# Editing an antibody against a bacterial dehydrogenase domain

Target, a bacterial UDP-glucose/GDP-mannose dehydrogenase N-terminal domain-containing protein: MSITVAGTGYVGLVTGVCLAELGHQVTCIDIQEEKIETLQAGHSPIYEPGLEPLLQNNLSSGRLDFTTDSQSAHK

Starting antibody Fv: VH: QVHLQQSGAELLRPGTSVKMSCKASGYTFTSNRIGWTKQRPGHGLEWIGDINTNSGNTNYNEKFKGKATLTADKSSSTAYMQFSSLTSEDSAIYYCARLGYDGKYLETLAYWGQGTSVTVSS VL: DIILTQDELSNPVTSGESVSISCRSSKSLEIAEDVYLLNWFLQRPGQSPQLLIYLASNRASGVSDRFSGSGSGTDFTLEISRVKAEDVGVYYCQQNRRRPFTFGGGTKLEIK

Predicted starting complex, target first:
Amino acid sequence: MSITVAGTGYVGLVTGVCLAELGHQVTCIDIQEEKIETLQAGHSPIYEPGLEPLLQNNLSSGRLDFTTDSQSAHK
Amino acid sequence: QVHLQQSGAELLRPGTSVKMSCKASGYTFTSNRIGWTKQRPGHGLEWIGDINTNSGNTNYNEKFKGKATLTADKSSSTAYMQFSSLTSEDSAIYYCARLGYDGKYLETLAYWGQGTSVTVSS
Amino acid sequence: DIILTQDELSNPVTSGESVSISCRSSKSLEIAEDVYLLNWFLQRPGQSPQLLIYLASNRASGVSDRFSGSGSGTDFTLEISRVKAEDVGVYYCQQNRRRPFTFGGGTKLEIK
């Protein structure tokens, strides 16, 4: 049910967004605070057509979270 | 119509705990984070933290870690904030607010509860 | 933490005048090209804050066109034209670019 994705580079971000789109509860973790803050606000730091609307939809559904805190993988 | 209804005023003794509530209506409760602020006279507004009401994941202002505990109950569409070890510095008005206004930038504090007044007797 | 600084207004404002309120940020609030995460709120006496402006310049639904926001980077302005009695209260800028989210100290508007 809950999935943790390590890293928010291209592969990690796309994987996390796609898993959330499939209905999983996803938490993406990265140590880079500015990148996490940008993603939390709904803006993709990576240009990829179609990614930002999916990011925003899954943030607004509550299924997708971004954090620097590795312990937030559990509720 | 989005509405956040907060619990009533509290008068408490130092060293005790308080748990205040924020009941949401007019939207899908799990679709937006709920954030909490503290307002003391002369000290403006301080962000305490926020909670993903679907997952229960939280972000805390470091200043309030260990002091505040944020929870959410999906079945009642209610978010909660608990303060422990109350002191006179905790006397304030506490607001909940829904994060998100339009679908693109999801952390705008567009909708606020009416506030819960907390007074800690000295 | 990002510090937001607001100047005080020197005097109560005459009804019908225009007023400008400034907000300066210790760090840039840009999230994307020409997109700034700076918001403005009005807190009327005895009320909770009301969102006026988001993304530096976007007026919230139901907010009078007498309110306009501008600025970029670290310097932002809220302009209120034809000030009315209902505009009395404290105006806060607020950033949601970086947690913890922070508010300016507030700018009190009074009408003489």
């Amino acid at each position: 049910m809950s999935i943790t994705v390590a890293g928010t580079g291209y592969v990690g971000l796309v994987t996390g967004v796609c898993l959330a789109e499939l209905g999983h509860q996803v938490t993406c973790i990265d140590i880079q605070e500015e990148k996490i803050e940008t993603l939390q606000a709904g803006h993709s730091p990576i240009y990829e057509p179609g990614l930002e609307p999916l990011l925003q939809n899954n943030l607004s559904s509550g299924r997708l979270d971004f954090t620097t805190d590795s312990q937030s993988a559990h509720k | 119509q989005v509405h956040l209804q907060q619990s009533g005023a509290e008068l408490l003794r130092p060293g005790t705990s308080v748990k205040m509530s924020c009941k949401a209506s007019g939207y899908t409760f799990t679709s937006n984070r709920i954030g909490w602020t503290k307002q003391r006279p002369g000290h403006g507004l301080e962000w305490i933290g926020d909670i993903n009401t679907n997952s229960g994941n939280t972000n805390y202002n470091e200043k309030f870690k260990g002091k505040a505990t944020l929870t959410a109950d999906k079945s009642s569409s209610t978010a909660y904030m608990q303060f422990s070890s109350l002191t006179s510095e905790d006397s304030a008005i506490y607001y909940c607010a829904r994060l998100g206004y339009d679908g693109k930038y999801l952390e705008t504090l567009a909708y606020w509860g009416q506030g819960t007044s907390v007074t800690v007797s000295s | 933490d990002i510090i937001l600084t607001q100047d005080e207004l020197s005097n109560p404002v005459t009804s019908g005048e225009s007023v400008s309120i400034s907000c300066r940020s210790s760090k840039s609030l840009e999230i994307a090209e020409d997109v700034y995460l700076l918001n403005w709120f009005l807190q009327r006496p005895g009320q909770s804050p009301q969102l006026l402006i988001y993304l530096a310049s976007n007026r919230a639904s139901g907010v009078s066109d007498r309110f306009s926001g501008s600025g970029s980077g670290t310097d932002f302005t809220l302009e209120i034209s034809r000030v009315k009695a209902e505009d009395v209260g404290v105006y806060y800028c607020q950033q949601n670019r970086r947690r913890p989210f922070t508010f300016g100290g507030g700018t009190k508007l009074e009408i003489k």

The site spans helical stretches around target Glu37 and Ser60, neighbouring loops, and strands bearing Gln25, Thr27 and Asp65. Numbering is sequential along each chain. Antibody residues are marked heavy or light; unmarked residues are the target's. All structures and binding effects here are computed, not measured. The starting design is the first lead.

## Trial 1: heavy S55E + heavy Y105I + light R99T

Q: Heavy Ser55 packs against Gln25 and hydrogen-bonds to Asp65, heavy Tyr105 has no steady contact, and light Arg99 hydrogen-bonds to Gln40. Are these edits favourable for binding?

A: Strongly unfavourable, by prediction. No reliable pose emerges. Glutamate beside Asp65 may be repelled, though the edits cannot be separated.

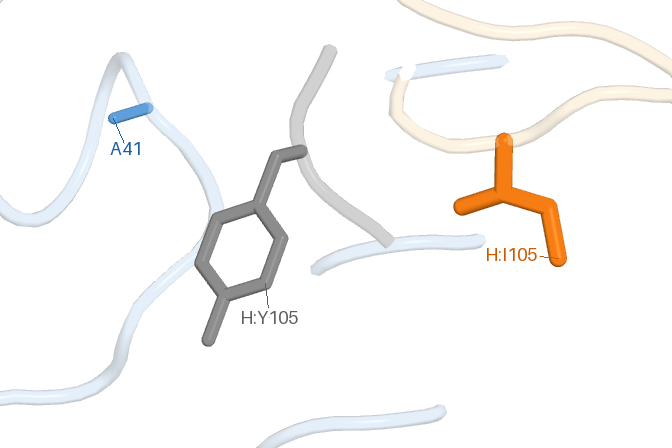
Heavy Y105I near Ala41, overlaid on the earlier pose, with old side chains gray, new ones orange and target residues blue. Here and below, any dashes link polar atoms that lie close in one sampled model; the discussion ignores those that don't recur across predictions.

## Trial 2: heavy E107N + light I31L

Q: Heavy Glu107 rests on Gln40 and Ala41, and light Ile31 on Thr38 and His43. Would these edits make the complex more or less stable?

A: More stable in the model, so this becomes the current lead. Heavy Asn107 only grazes its partners, while light Leu31 adds Ala41. Better packing or removing a negative charge near the acidic helix could explain the gain.

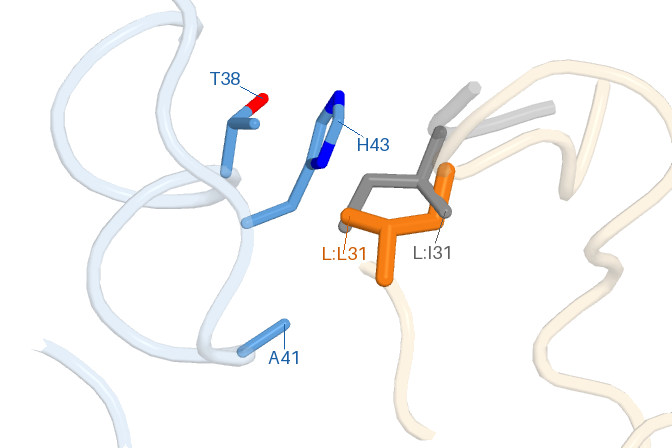
Light I31L with Thr38, Ala41 and His43.

## Trial 3: heavy L106S + light L37F

Q: Heavy Leu106 packs against Leu59 and Ser60 and shares a backbone hydrogen bond with Ala41, which light Leu37 brushes. Do the edits strengthen the hold?

A: No, predicted binding stays roughly level, and the lead stands. Heavy Ser106 keeps only Leu59, but light Phe37 packs against Ala41 and heavy Lys104 against Gln56, perhaps compensating.

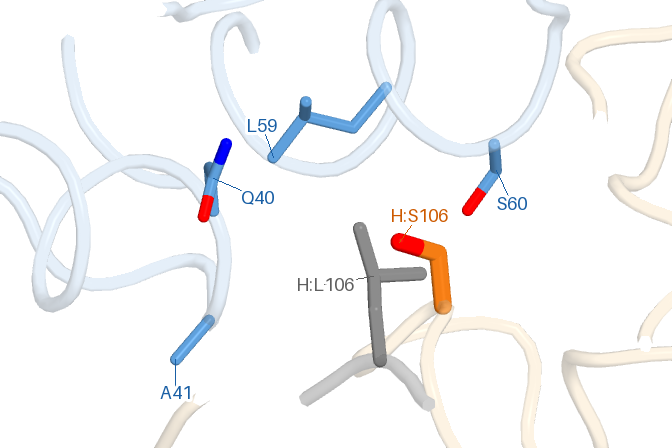
Heavy L106S with Gln40, Ala41, Leu59 and Ser60.

## Trial 4: heavy Y101F + light A32S + light R98H

Q: Heavy Tyr101 grazes Gln56, light Ala32 rests on His43, and light Arg98 forms salt bridges with Glu34 and Glu37. Does this version improve on the current lead?

A: Yes, predicted binding improves, and all three edits carry forward. Heavy Phe101 has no steady contact, light Ser32 keeps His43, and light His98 hydrogen-bonds to Glu37. Light Lys27 now pairs with Glu34, and light Arg99 adds packing and a backbone hydrogen bond to Glu37. The smaller histidine may let its neighbours settle in.

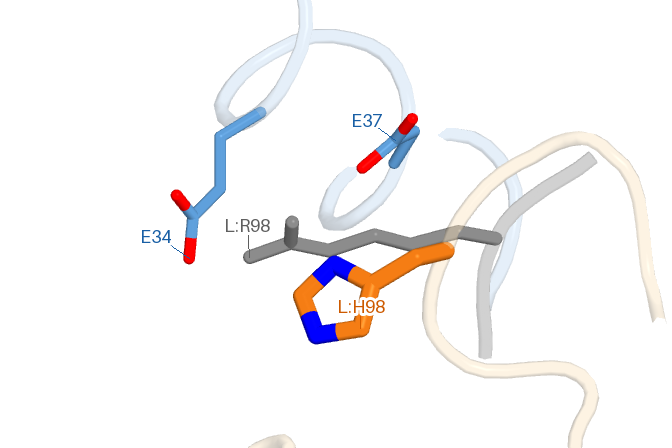
Light R98H with Glu34 and Glu37.

## Trial 5: heavy N52H + light L31N + light R99Y

Q: Heavy Asn52 hydrogen-bonds to Asp65 and the Gly62 backbone. Light Leu31 covers Thr38, Ala41 and His43, and light Arg99 holds Glu37 and Gln40. Would this variant hurt the grip?

A: Yes, predicted binding weakens greatly, so the lead stands. The model finds no dependable pose, plausibly because three contact points change together.

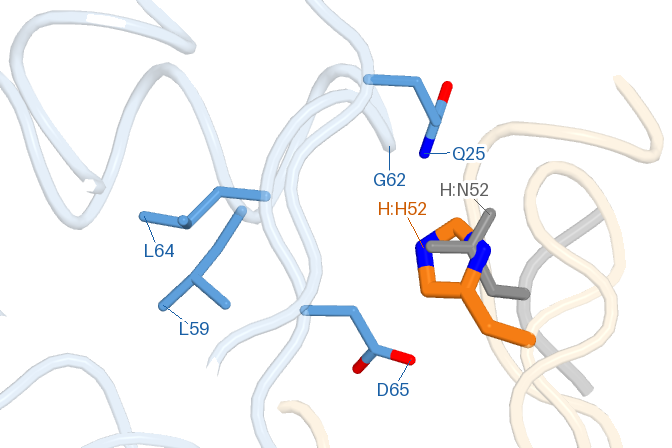
Heavy N52H with Gln25, Gly62 and Asp65.

## Trial 6: heavy L106F + heavy N107R + light S32F

Q: Heavy Leu106 lies against Leu59 and Ser60, heavy Asn107 skims Gln40 and Ala41, and light Ser32 meets His43. Are the edits an improvement or a liability?

A: A large predicted liability, and they are dropped. No pose is trustworthy; three bulkier side chains may crowd the interface.

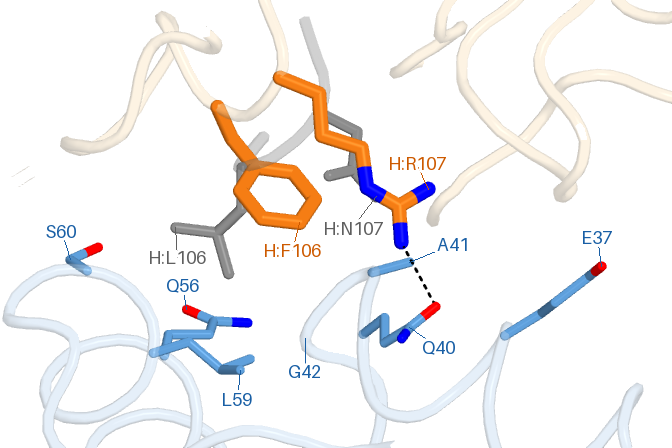
Heavy L106F + heavy N107R with Gln40, Ala41, Leu59 and Ser60.

## Trial 7: heavy S31D + heavy N32G + heavy Y105V

Q: Heavy Ser31 grazes Ser60 and Ser61, heavy Asn32 grazes Ser60, and heavy Tyr105 has no steady partner. Are these edits favourable?

A: Favourable, by prediction, giving a new lead. Heavy Gly32 forms a backbone-to-backbone hydrogen bond with Ser60, and heavy Asn107 bonds to the Gln40 backbone. Heavy Asp31 and heavy Val105 gain no contacts. Glycine probably allows a closer approach, although its effect is not isolated.

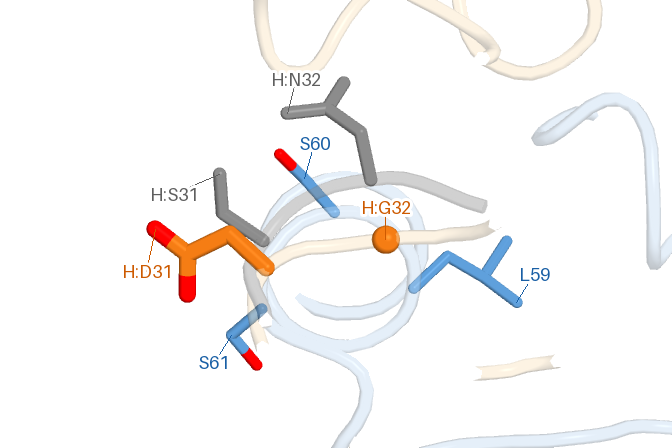
Heavy N32G + heavy S31D with Leu59, Ser60 and Ser61.

## Trial 8: heavy N54E + heavy T108I + heavy L109M

Q: Heavy Asn54 hydrogen-bonds to Gln25 and the Gly62 backbone, and packs against Gly62. Heavy Thr108 and heavy Leu109 lack steady contacts. Would the edited complex be more or less stable?

A: Less stable in the model, so the lead stands. Heavy Glu54 keeps only the packing, and the other two remain out of contact. Lost hydrogen bonds may contribute, as may changes within heavy CDR3.

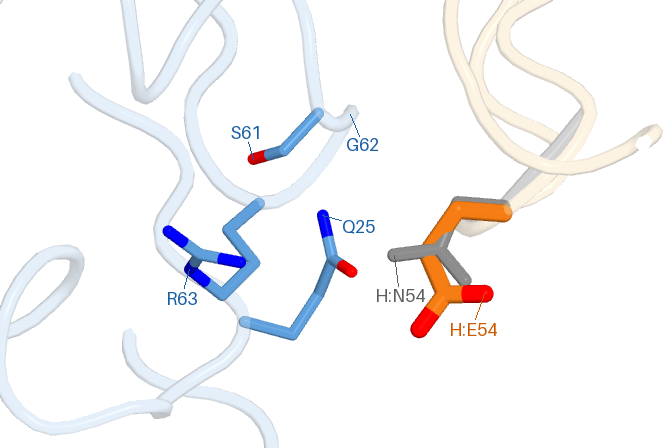
Heavy N54E with Gln25 and Gly62.

## Trial 9: heavy N54E + light E30L

Q: Heavy Asn54 bonds to Gln25 and Gly62, while light Glu30 has no steady contact. Does this pair strengthen the hold?

A: No, predicted binding is about unchanged, and the lead stays. Heavy Glu54 again loses both hydrogen bonds, so they seem not to be essential. Light Leu30 finds no partner, but removing an acid might offset adding one.

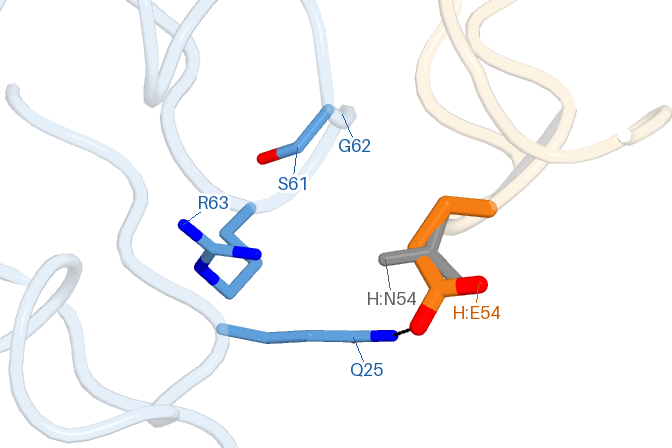
Heavy N54E beside Gln25, Ser61 and Gly62.

## Trial 10: heavy N54E + light N58K

Q: Heavy Asn54 bridges Gln25 and Gly62, and light Asn58 has no steady partner. Does this version improve on the current lead?

A: No, predicted binding declines, and the pair is dropped. Heavy Glu54 only packs against Gly62, and light Lys58 makes no steady contact. The contacts do not explain the difference from trial 9.

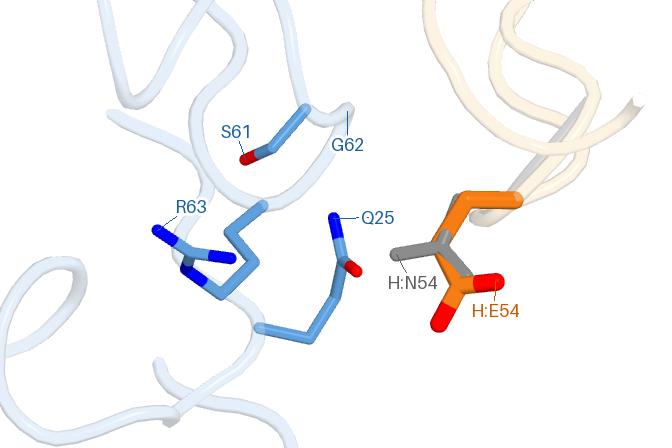
Heavy N54E with Gln25, Gly62 and Arg63.

## Trial 11: heavy D31W + heavy N52D + heavy N107E

Q: Heavy Asp31 brushes Ser60 and Ser61, heavy Asn52 bonds to Gly62 and Asp65, and heavy Asn107 to the Gln40 backbone. Would this variant hurt the grip?

A: Yes, severely in the model, which cannot place it reliably. The lead stands. Carboxylates ordinarily cannot donate hydrogen bonds as amides do, and heavy Asp52 would probably repel Asp65.

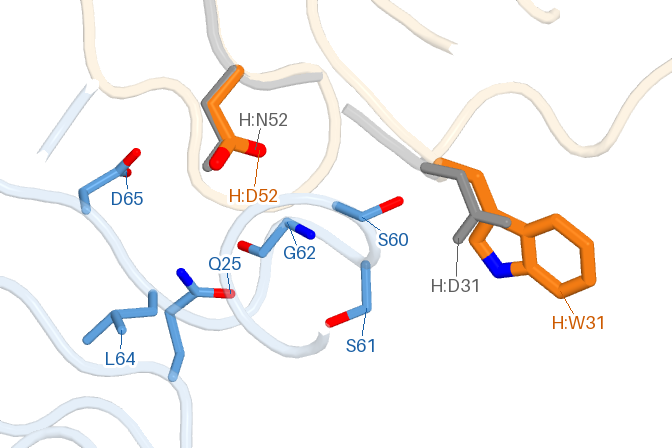
Heavy D31W + heavy N52D, overlaid on the earlier pose, with Ser60, Ser61, Gly62 and Asp65.

## Trial 12: heavy G32I + heavy R33S + light R99W

Q: Heavy Gly32 bonds to the Ser60 backbone, heavy Arg33 forms a salt bridge with Asp65, and light Arg99 holds Glu37 and Gln40. Improvement or liability?

A: A major predicted liability, so the lead stays. No convincing pose forms. Removing two arginines that face acidic residues is one plausible cause.

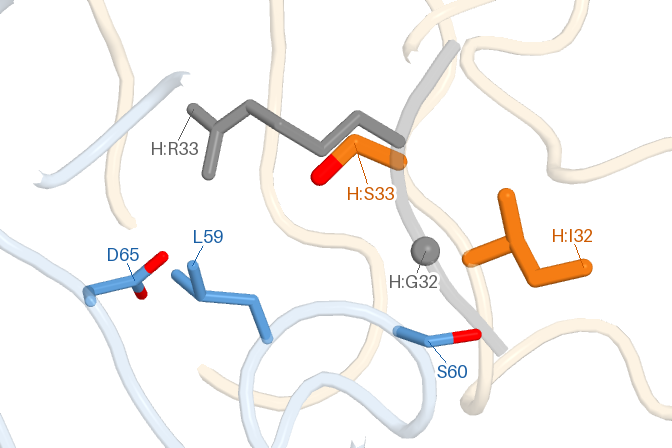
Heavy G32I + heavy R33S, overlaid on the earlier pose, with Leu59, Ser60 and Asp65.

## Trial 13: heavy G32R + heavy N52G + heavy D102L

Q: Heavy Gly32 bonds to Ser60, heavy Asn52 to Gly62 and Asp65, and heavy Asp102 skims Ser60. Are these edits favourable?

A: Strongly unfavourable, by prediction, and none is kept. Heavy Arg32 still hydrogen-bonds to Ser60, but heavy Gly52 and heavy Leu102 lack steady contacts. Nearby contacts shift both ways. Losing the amide that links Gly62 and Asp65 likely matters.

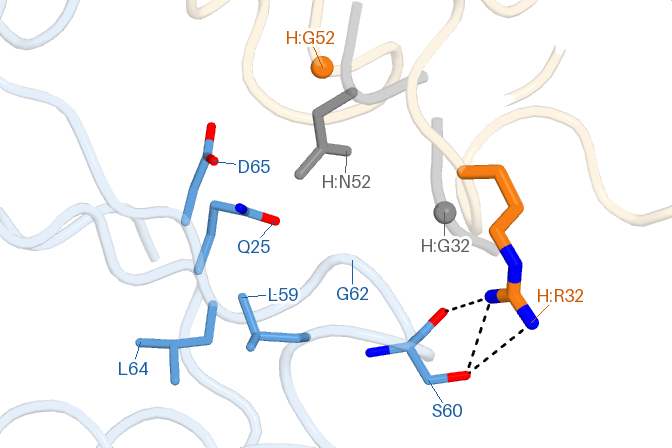
Heavy G32R + heavy N52G with Ser60, Gly62 and Asp65.

## Trial 14: heavy L106V + light L37P + light R99G

Q: Heavy Leu106 rests on Leu59 and Ser60, light Leu37 brushes Ala41, and light Arg99 holds Glu37 and Gln40. Would the edited complex be more or less stable?

A: Much less stable in the model, so the lead stands. Heavy Val106 adds Ala41, but light Pro37 loses contact, light Gly99 keeps only its backbone bond to Glu37, and heavy Asn54 loses its Gly62 bond. The missing arginine or a proline-distorted loop could be responsible.

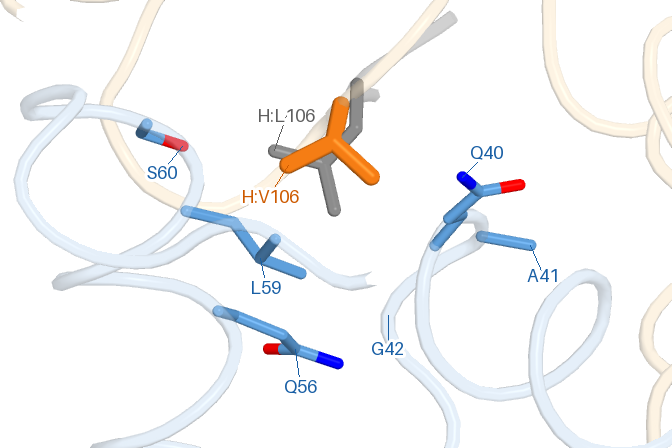
Heavy L106V with Ala41, Leu59 and Ser60.

## Trial 15: heavy N52S + heavy L106Q

Q: Heavy Asn52 bonds to Gly62 and Asp65, and heavy Leu106 packs against Leu59 and Ser60. Does this pair strengthen the hold?

A: No, predicted binding gets weaker, and the lead stays. Heavy Ser52 merely grazes its partners, and heavy Gln106 trades Ser60 for Ala41. Serine is probably too short to bridge as asparagine does.

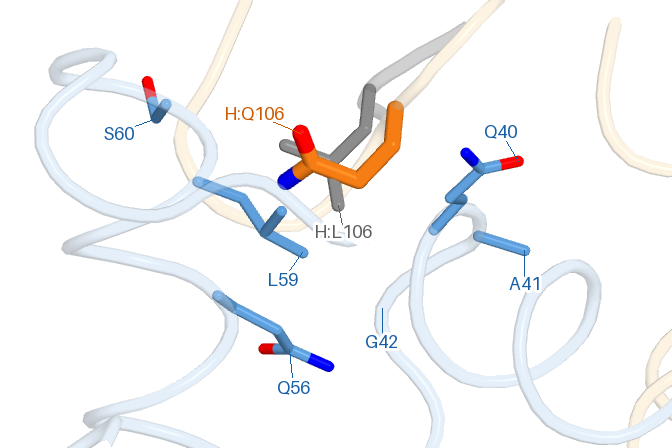
Heavy L106Q with Ala41, Leu59 and Ser60.

## Trial 16: heavy G32W + heavy L106G

Q: Heavy Gly32 bonds to the Ser60 backbone, and heavy Leu106 covers Leu59 and Ser60. Does this version improve on the current lead?

A: No, predicted binding falls sharply, and both edits are dropped. Heavy Trp32 only brushes Ser60, heavy Gly106 loses contact, and heavy Asn52 stops packing against Gly62. Together the edits appear to release this helix.

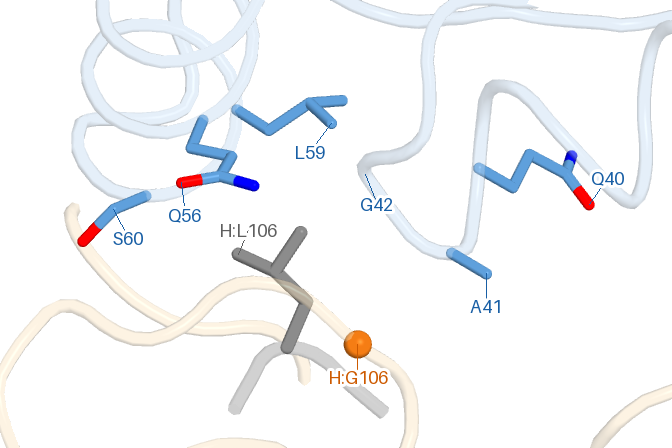
Heavy L106G with Leu59 and Ser60.

## Trial 17: heavy G32S + heavy N54S + heavy K104Q

Q: Heavy Gly32 bonds to Ser60, heavy Asn54 to Gln25 and Gly62, and heavy Lys104 grazes Gln56. Would this variant hurt the grip?

A: Yes, it is expected to weaken binding, so the lead stands. Heavy Ser32 loses the Ser60 bond, heavy Ser54 loses the Gly62 bond, and heavy Asn52 stops packing there. Heavy Gln104 still grazes Gln56. The looser fit along the target backbone may explain the decline.

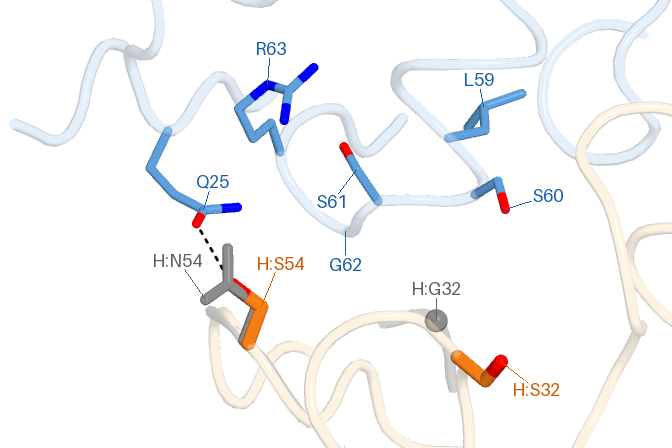
Heavy N54S + heavy G32S with Gln25, Ser60 and Gly62.

## What the target wants

The best design comes from trial 7 and includes the edits of trials 2 and 4. It is predicted to bind far better than the start, with a confidently modelled interface.

Final sequence: VH: QVHLQQSGAELLRPGTSVKMSCKASGYTFTDGRIGWTKQRPGHGLEWIGDINTNSGNTNYNEKFKGKATLTADKSSSTAYMQFSSLTSEDSAIYYCARLGFDGKVLNTLAYWGQGTSVTVSS VL: DIILTQDELSNPVTSGESVSISCRSSKSLELSEDVYLLNWFLQRPGQSPQLLIYLASNRASGVSDRFSGSGSGTDFTLEISRVKAEDVGVYYCQQNRHRPFTFGGGTKLEIK

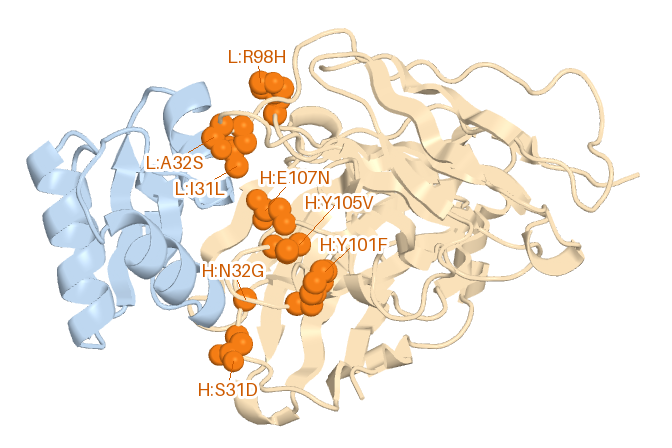
The final complex, with the target pale blue, the antibody pale orange and changed side chains as orange spheres.

Because edits come in groups, single-position preferences are inferences. Around Asp65, the predictions favour a positive charge at heavy Arg33 and compact hydrogen-bond donors at heavy Asn52, Ser55 and Asn57. Heavy Asn54 links Gln25 to Gly62 but seems more replaceable.

At Leu59 and Ser60, they favour glycine at heavy 32 and leucine at heavy 106, though serine there is tolerated alongside light L37F. On the other helix, they favour a neutral amide at heavy 107, leucine at light 31 and a small residue at light 32. Light Arg97 pairs with Glu34, and light Arg99 holds Glu37 and Gln40.

The predictions argue against placing acids beside Asp65, replacing heavy Asn52, heavy Gly32 or light Arg99, and enlarging several interface side chains at once.